The site on this FlxA-like protein from Comamonadaceae poses an awkward chemical problem. It is helical, with leucines, valines and other nonpolar residues set among lysines and glutamines. A binder has to cover greasy surface without stranding the polar groups beside it, which need either water or a hydrogen-bonding partner.

Target sequence: MQVSLSSSTGSAVSSTAASDIAKLQKQLMSLVDELKSVATSDMDAKAKKEKVKLLQAQIQMVQAQISAIQRARQQAQQEVQSRKAEAASAQRRATERQTASPGSQLDTFA

Starting nanobody (VHH): EVQLVESGGGLVQAGGSLRLSCVASGITVSTAALAWYRQPPGNERDWVATIWNTLIEYADSVKGRFTVSRDNAKNTLYLQMNSLEPEDTATYYCWDYDNGIWGQGTLVTVSS

Structure prediction before any mutation:
Amino acid sequence: MQVSLSSSTGSAVSSTAASDIAKLQKQLMSLVDELKSVATSDMDAKAKKEKVKLLQAQIQMVQAQISAIQRARQQAQQEVQSRKAEAASAQRRATERQTASPGSQLDTFA
Amino acid sequence: EVQLVESGGGLVQAGGSLRLSCVASGITVSTAALAWYRQPPGNERDWVATIWNTLIEYADSVKGRFTVSRDNAKNTLYLQMNSLEPEDTATYYCWDYDNGIWGQGTLVTVSS
Repeated sequence: MQVSLSSSTGSAVSSTAASDIAKLQKQLMSLVDELKSVATSDMDAKAKKEKVKLLQAQIQMVQAQISAIQRARQQAQQEVQSRKAEAASAQRRATERQTASPGSQLDTFA
Repeated sequence: EVQLVESGGGLVQAGGSLRLSCVASGITVSTAALAWYRQPPGNERDWVATIWNTLIEYADSVKGRFTVSRDNAKNTLYLQMNSLEPEDTATYYCWDYDNGIWGQGTLVTVSS
């Protein structure tokens, strides 16, 4: 019984992506914590603006990484479903051809 | 010129509600990184909440009681404060991370 092996592989890939997103979300929270501390810091106004610009750029980068992983997961799942649908359709056509062409056809030979 | 103007503070009984407004000019509230802070009498200014894009975070002491929101048409940031406690007594400030600008503050007094 070797059926369902590909399902397990798909699940493992999903788990890895979820772990990567969790790590990035932790990084995001750390950057947000840093951002909120700028407001009450002793830095002068120019230094505060520079630090905020840096932190905002880093936050946007991490958010984009999370979004990219989520999109890649969705695309991979869509492709798996498309291949399953194509395989099922191809199986159906092959079955119909065999049942509609009794015996003397040599398709199975080629 | 960037300006933030808070309003809506006042005296309220414990258990009551208030909504604070922060009207912005010179920035676009829908895309700005904004926050609410508060300064209790005789204490340092404490973080309350941050909103930026889809990021909304609250201090643990206000989670479930306070809600931040925006009205993009009025270019206004709101802080809805429910189940107010005497510990919430403070001057509340709006903060613009992008420009490093505070509003003038609005005083909230919660009586027991």

Residues are numbered sequentially along each chain, not by an antibody scheme. Nothing here is measured: the structures are computed, and every effect on binding reflects a prediction model's judgment of the interface. The starting nanobody, which the model cannot place on the target with confidence, is our first working design.

## Mutant 1: position 97

Changing Y to H at position 97, in the binder's CDR3, weakens the modelled interaction. Histidine offers a smaller, more polar ring, but neither version has a reliable placement, so there are no contacts to explain the drop.

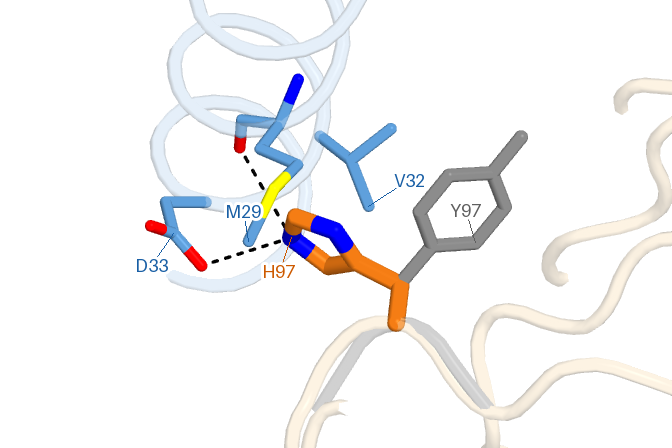
Y to H at position 97 near target M29, V32 and D33, with the old binder laid onto the new pose; in the close-ups the old side chain is gray, the new one orange and target residues blue. Only one of the repeated predictions is pictured each time, with dashes for its possible hydrogen bonds; some don't hold up in repeat predictions, and the text doesn't count them.

## Mutant 2: position 98

With D to E at position 98, also in CDR3, the mutant scores below the working design. The change keeps the negative charge and adds one methylene of reach. The binding mode remains uncertain, so we cannot say what the longer side chain meets.

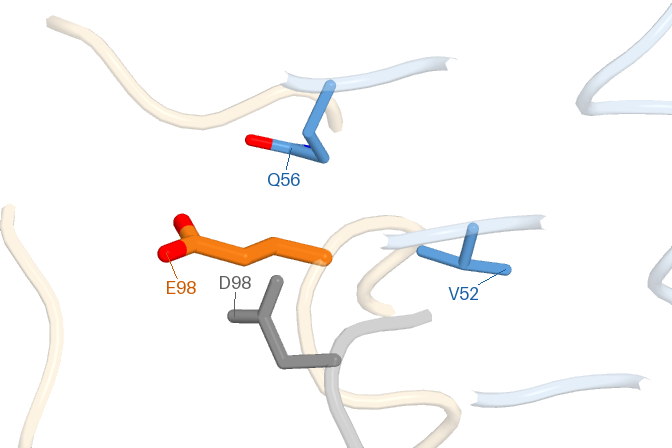
D to E at position 98, with target V52 and Q56.

## Mutant 3: position 52

W to F at position 52, in CDR2, decreases predicted affinity. Phenylalanine has less ring surface and lacks the indole NH. Either could matter, but the complex is too poorly defined to tell.

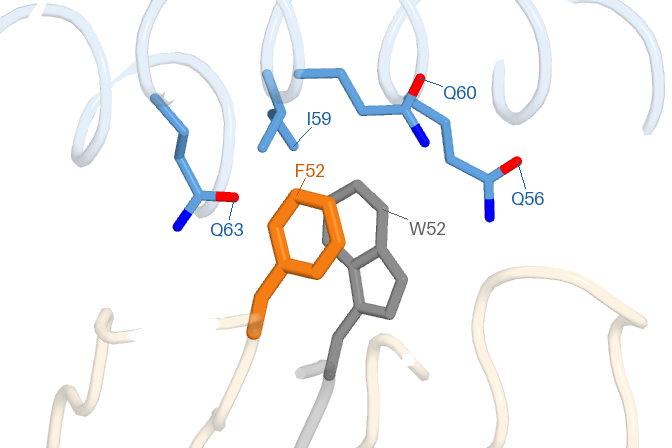
W to F at position 52, with target Q56, I59, Q60 and Q63.

## Mutant 4: positions 55 and 99

This mutant combines L to F at position 55 in CDR2 with N to H at position 99 in CDR3, and is predicted to bind more weakly. Both changes introduce rings. The nanobody still finds no convincing seat, and the loss cannot be divided between them.

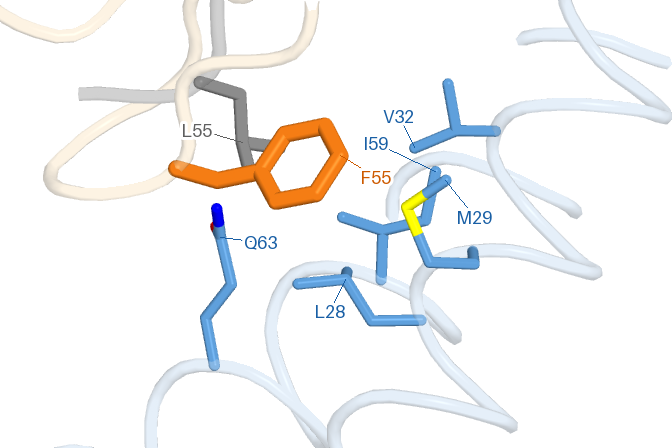
L to F at position 55, with target L28, M29, V32, I59 and Q63.

## Mutant 5: position 55

Made alone, L to F at position 55 also scores below the working design. The phenylalanine is therefore unfavorable in this background even without the histidine, though no trustworthy contacts show why.

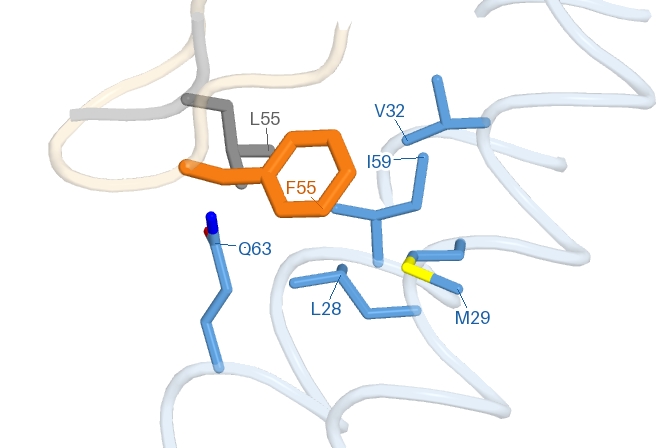
The single change of L to F at position 55, among target L28, M29, V32, I59 and Q63.

## Mutant 6: position 55

For L to Y at position 55, the modelled interaction gets weaker. A ring with a hydroxyl settles the placement no more than a plain ring does, and the working design keeps its leucine.

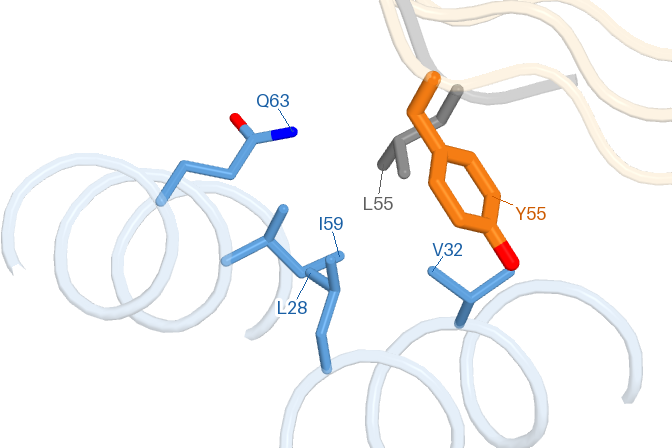
L to Y at position 55, with target L28, V32, I59 and Q63.

## Mutant 7: positions 54 and 98

Pairing T to V at position 54 in CDR2 with D to N at position 98 lowers predicted affinity. Both roughly preserve shape, one removing a hydroxyl and the other a charge. With the docking unresolved, neither can be singled out.

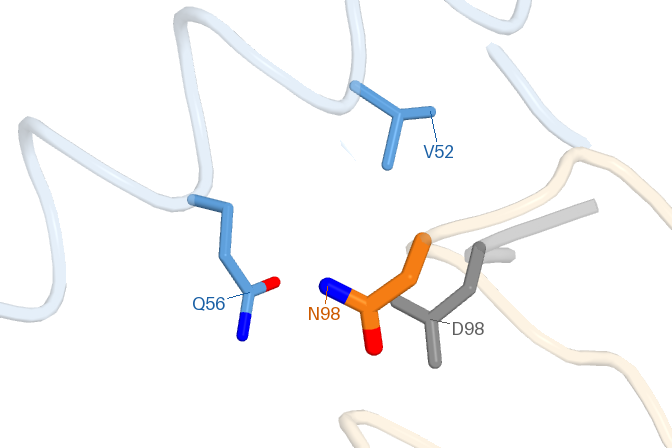
D to N at position 98, with target V52 and Q56.

## Mutant 8: position 54

T to I at position 54 gives a mutant that is predicted to bind more weakly. The larger, nonpolar side chain produces no dependable interface to interpret. The starting sequence remains the working design.

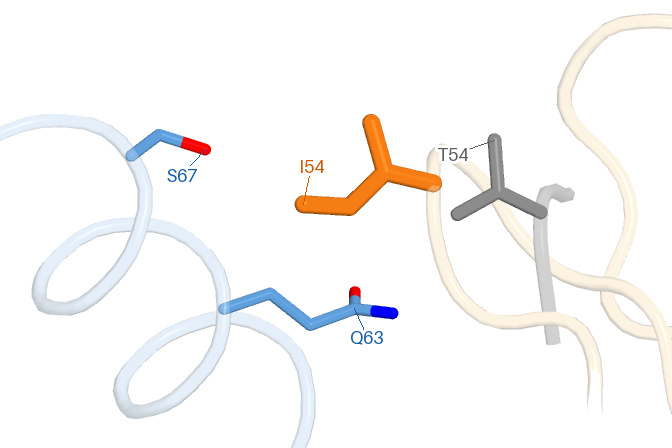
T to I at position 54, with target Q63 and S67.

## Mutant 9: positions 33 and 97

Here the changes are A to L at position 33 in CDR1 and Y to F at position 97, and the modelled interaction gets far stronger. A defined complex now emerges. The binder's L33 rests against target L35 and Q56, while its F97 lies against target L35 and V52.

One change adds nonpolar bulk and the other removes a hydroxyl, and the two side chains converge on the same target leucine. I read this as a small hydrophobic core that fixes the nanobody on the helical surface, although this comparison cannot apportion the credit. Both changes go into the working design.

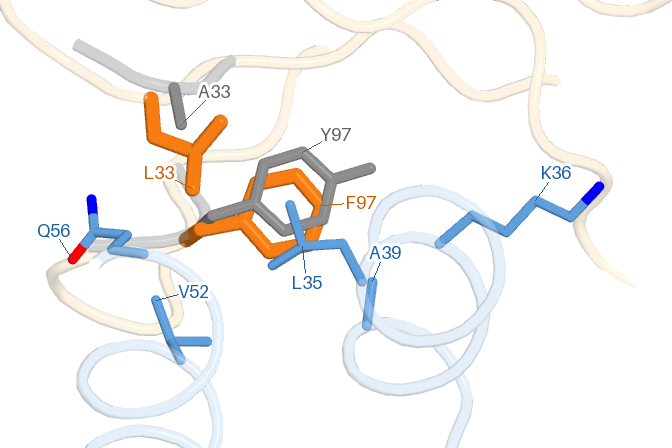
Y to F at position 97 and A to L at position 33, with target L35, K36, A39, V52 and Q56.

## Mutant 10: positions 33 and 57

With L to T at position 33 and E to L at position 57 in CDR2, predicted affinity falls sharply. In the working design, the binder's L33 touches target L35 and Q56, and its E57 lies along target M29 and V32. The mutant loses that defined arrangement. Threonine may be too short and polar to stand in for leucine, but the change at 57 could also contribute.

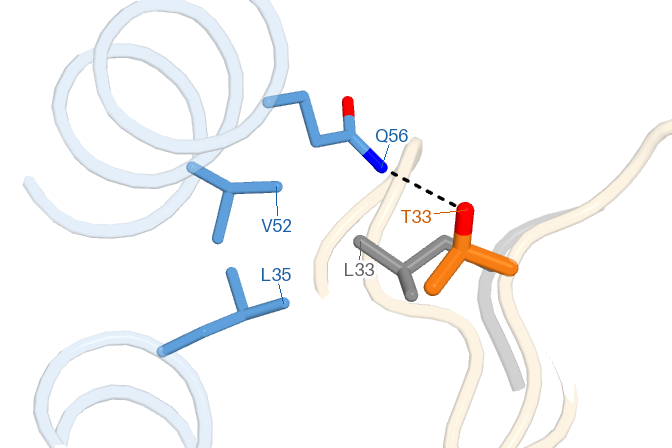
L to T at position 33, with target L35, V52 and Q56.

## Mutant 11: position 33

L to D at position 33, on its own, scores far below the working design. The model can no longer place the nanobody reliably, so one change here is enough to undo the interface. Aspartate would bring a charge up against target L35, probably giving up water with little in return.

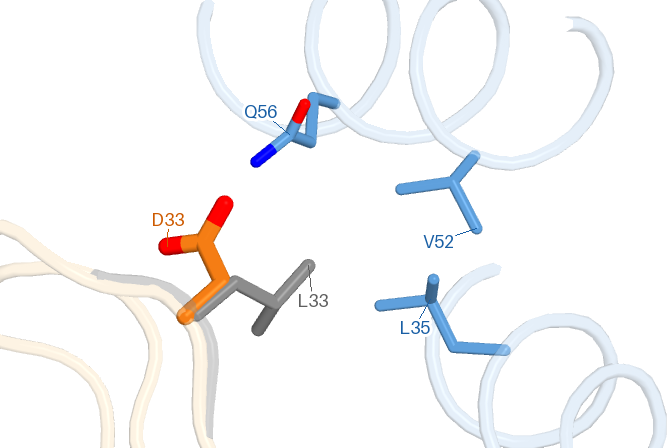
L to D at position 33, with the mutant laid onto the earlier design's pose beside target L35, V52 and Q56.

## Mutant 12: positions 33 and 98

The mutant carrying L to V at position 33 and D to G at position 98 is predicted to bind much more weakly. Again the docking becomes uncertain. Valine stays nonpolar but has less reach toward target L35, while glycine removes the hydrogen bond from the binder's D98 to target Q56 and loosens the loop. Either could be responsible.

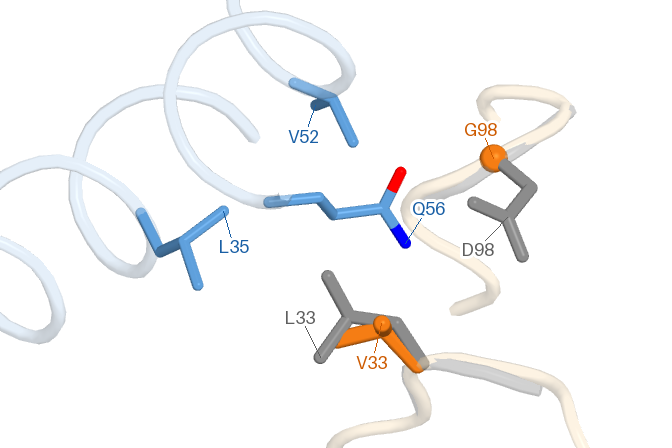
L to V at position 33 and D to G at position 98, with the mutant laid onto the earlier design's pose near target L35, V52 and Q56.

## Mutant 13: positions 33 and 97

Combining L to D at position 33 with F to K at position 97 makes the modelled interaction far weaker. Both side chains that covered target L35 are now charged, and no credible complex remains. The aspartate already does this alone, so we learn only that lysine fails to rescue it.

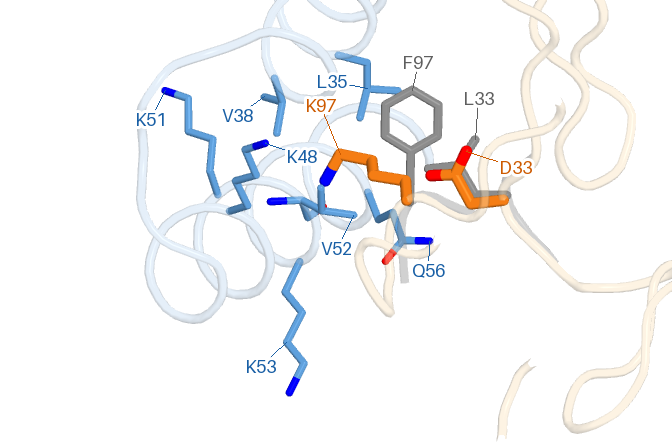
F to K at position 97 and L to D at position 33, with the mutant laid onto the earlier design's pose among target residues including L35, K48, V52 and Q56.

## Mutant 14: position 98

D to E at position 98, now made alongside L33 and F97, increases predicted affinity. Aspartate already forms a hydrogen bond to target Q56. Glutamate keeps that bond and also lays its longer side chain against the glutamine. Nearby, the binder's F97 picks up a contact with target K36.

The same change scored lower in mutant 2. The extra reach apparently pays only once the nanobody is seated with a partner in range. E98 joins the working design.

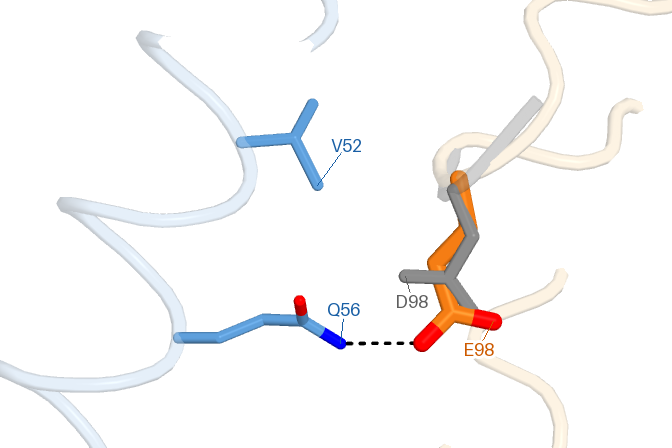
D to E at position 98, beside target V52 and Q56.

## Mutant 15: positions 55 and 97

With L to P at position 55 and F to I at position 97, the mutant scores far below the working design. The nanobody docks differently. Its position 55 moves from target V32 to A39. Position 97 keeps target L35 but trades K36 and V52 for I59 and a backbone hydrogen bond to Q63.

Proline constrains the CDR2 backbone and isoleucine lacks a broad, flat face, so either might dislodge the earlier fit. The new contacts evidently do not compensate.

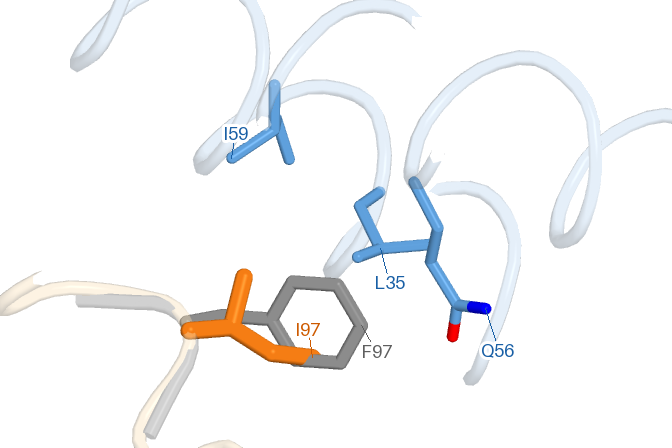
F to I at position 97, with the old binder laid onto the new pose near target L35, Q56 and I59.

## Mutant 16: position 97

Changing F to Y at position 97 restores the original residue, and predicted affinity decreases. The ring still meets target L35 and V52, but the contact with target K36 goes. The hydroxyl probably fits poorly in these largely nonpolar surroundings. This isolates a real preference of the model for phenylalanine, while showing that a defined complex can survive with tyrosine in this background.

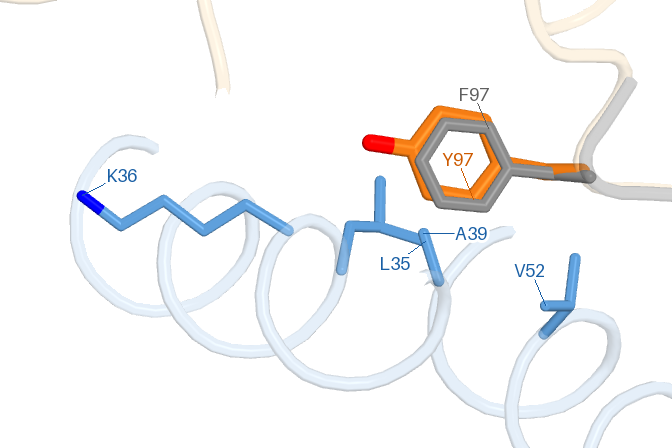
F to Y at position 97, with target L35, K36, A39 and V52.

## Mutant 17: position 100

G to L at position 100, in CDR3, yields a mutant predicted to bind more tightly. Glycine makes no consistent contact with the target, whereas leucine reaches target A45, K48 and K49.

A leucine between lysines is reasonable chemistry, because each lysine carries four methylenes before its charged tip. The leucine can plausibly lie on those stalks while the tips stay in water, extending the interface at its edge. L100 is carried into the working design.

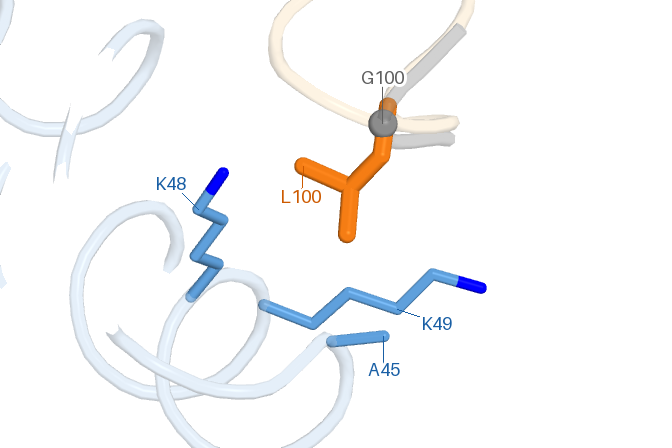
G to L at position 100, with target A45, K48 and K49.

## Mutant 18: positions 55 and 57

When L to A at position 55 is paired with E to V at position 57, the modelled interaction gets much weaker. The binder's L55 covers target L28 and V32 in the working design, but alanine leaves both and only grazes target Q63. Valine at 57 keeps the same neighbors as glutamate, target M29 and V32. The contacts point toward lost packing at 55, though the removal of the charge at 57 is not tested separately.

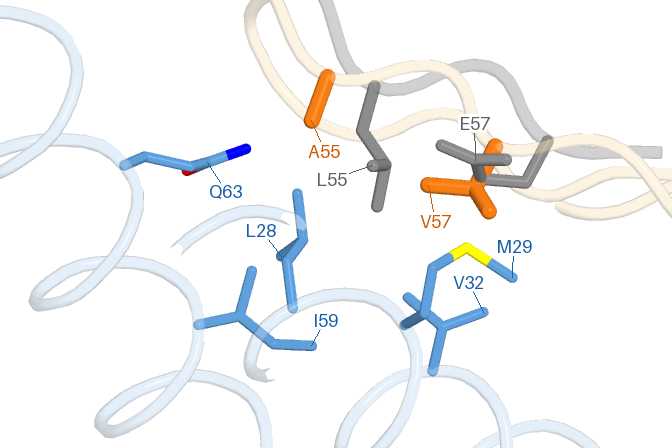
L to A at position 55 and E to V at position 57, with target L28, M29, V32, I59 and Q63.

## Mutant 19: position 55

L to F at position 55, in the present background, leaves predicted affinity essentially unchanged. Phenylalanine retains target L28 and V32 and adds a contact with target Q63, without a net gain. Unfavorable in the starting nanobody, the ring is tolerated here, perhaps because the rest of the interface now holds it in place. The working design keeps leucine.

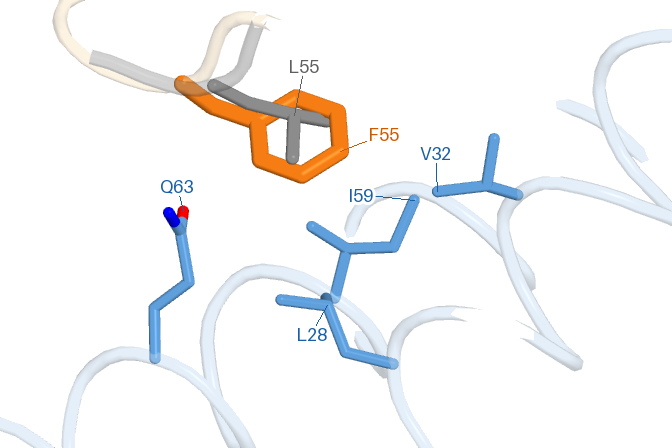
L to F at position 55, beside target L28, V32, I59 and Q63.

## What this target wants from a binder

The best design overall is mutant 17, which carries L33, F97, E98 and L100. It scores far above the starting nanobody, although its predicted interface is only moderately confident.

Final sequence: EVQLVESGGGLVQAGGSLRLSCVASGITVSTALLAWYRQPPGNERDWVATIWNTLIEYADSVKGRFTVSRDNAKNTLYLQMNSLEPEDTATYYCWDFENLIWGQGTLVTVSS

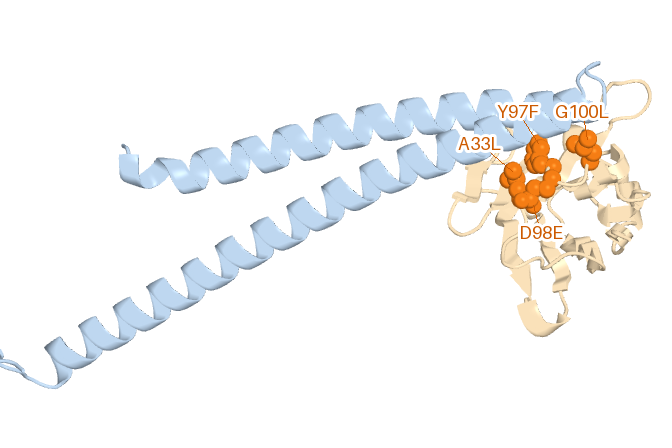
The whole final complex, with the target pale blue, the binder pale orange and the side chains that differ from the start as orange spheres.

The predictions favor a nonpolar center built around target L35, with leucine at binder position 33 and phenylalanine at 97. Beside it, they favor glutamate at 98, long enough both to hydrogen-bond to target Q56 and to lie against it. At the edges, they favor leucine at binder position 100, against target A45, K48 and K49, and a sizeable nonpolar residue at 55, over target L28 and V32, where leucine and phenylalanine do about equally well.

Unchanged binder residues complete the modelled interface. W52 meets target Q56, I59 and Q60, and E57 meets target M29 and V32. W95 and the framework's W102 both contact target A39. Also from the framework, W47 covers target V32 and K36, while Y37 lies against target K36, A39 and T40 and hydrogen-bonds to the backbone of K36. None of these is varied alone in the defined complex, so their individual worth is unknown.

The predictions argue most clearly against aspartate at binder position 33 and, less strongly, a ring hydroxyl at 97. Smaller residues at 33, alanine or proline at 55, leucine or valine at 57, isoleucine or lysine at 97 and glycine at 98 also warrant caution, though they fare badly only as parts of double changes. Overall, the model favors covering the target's nonpolar surface, probably including its lysine stalks, while giving target Q56 a polar partner within easy reach.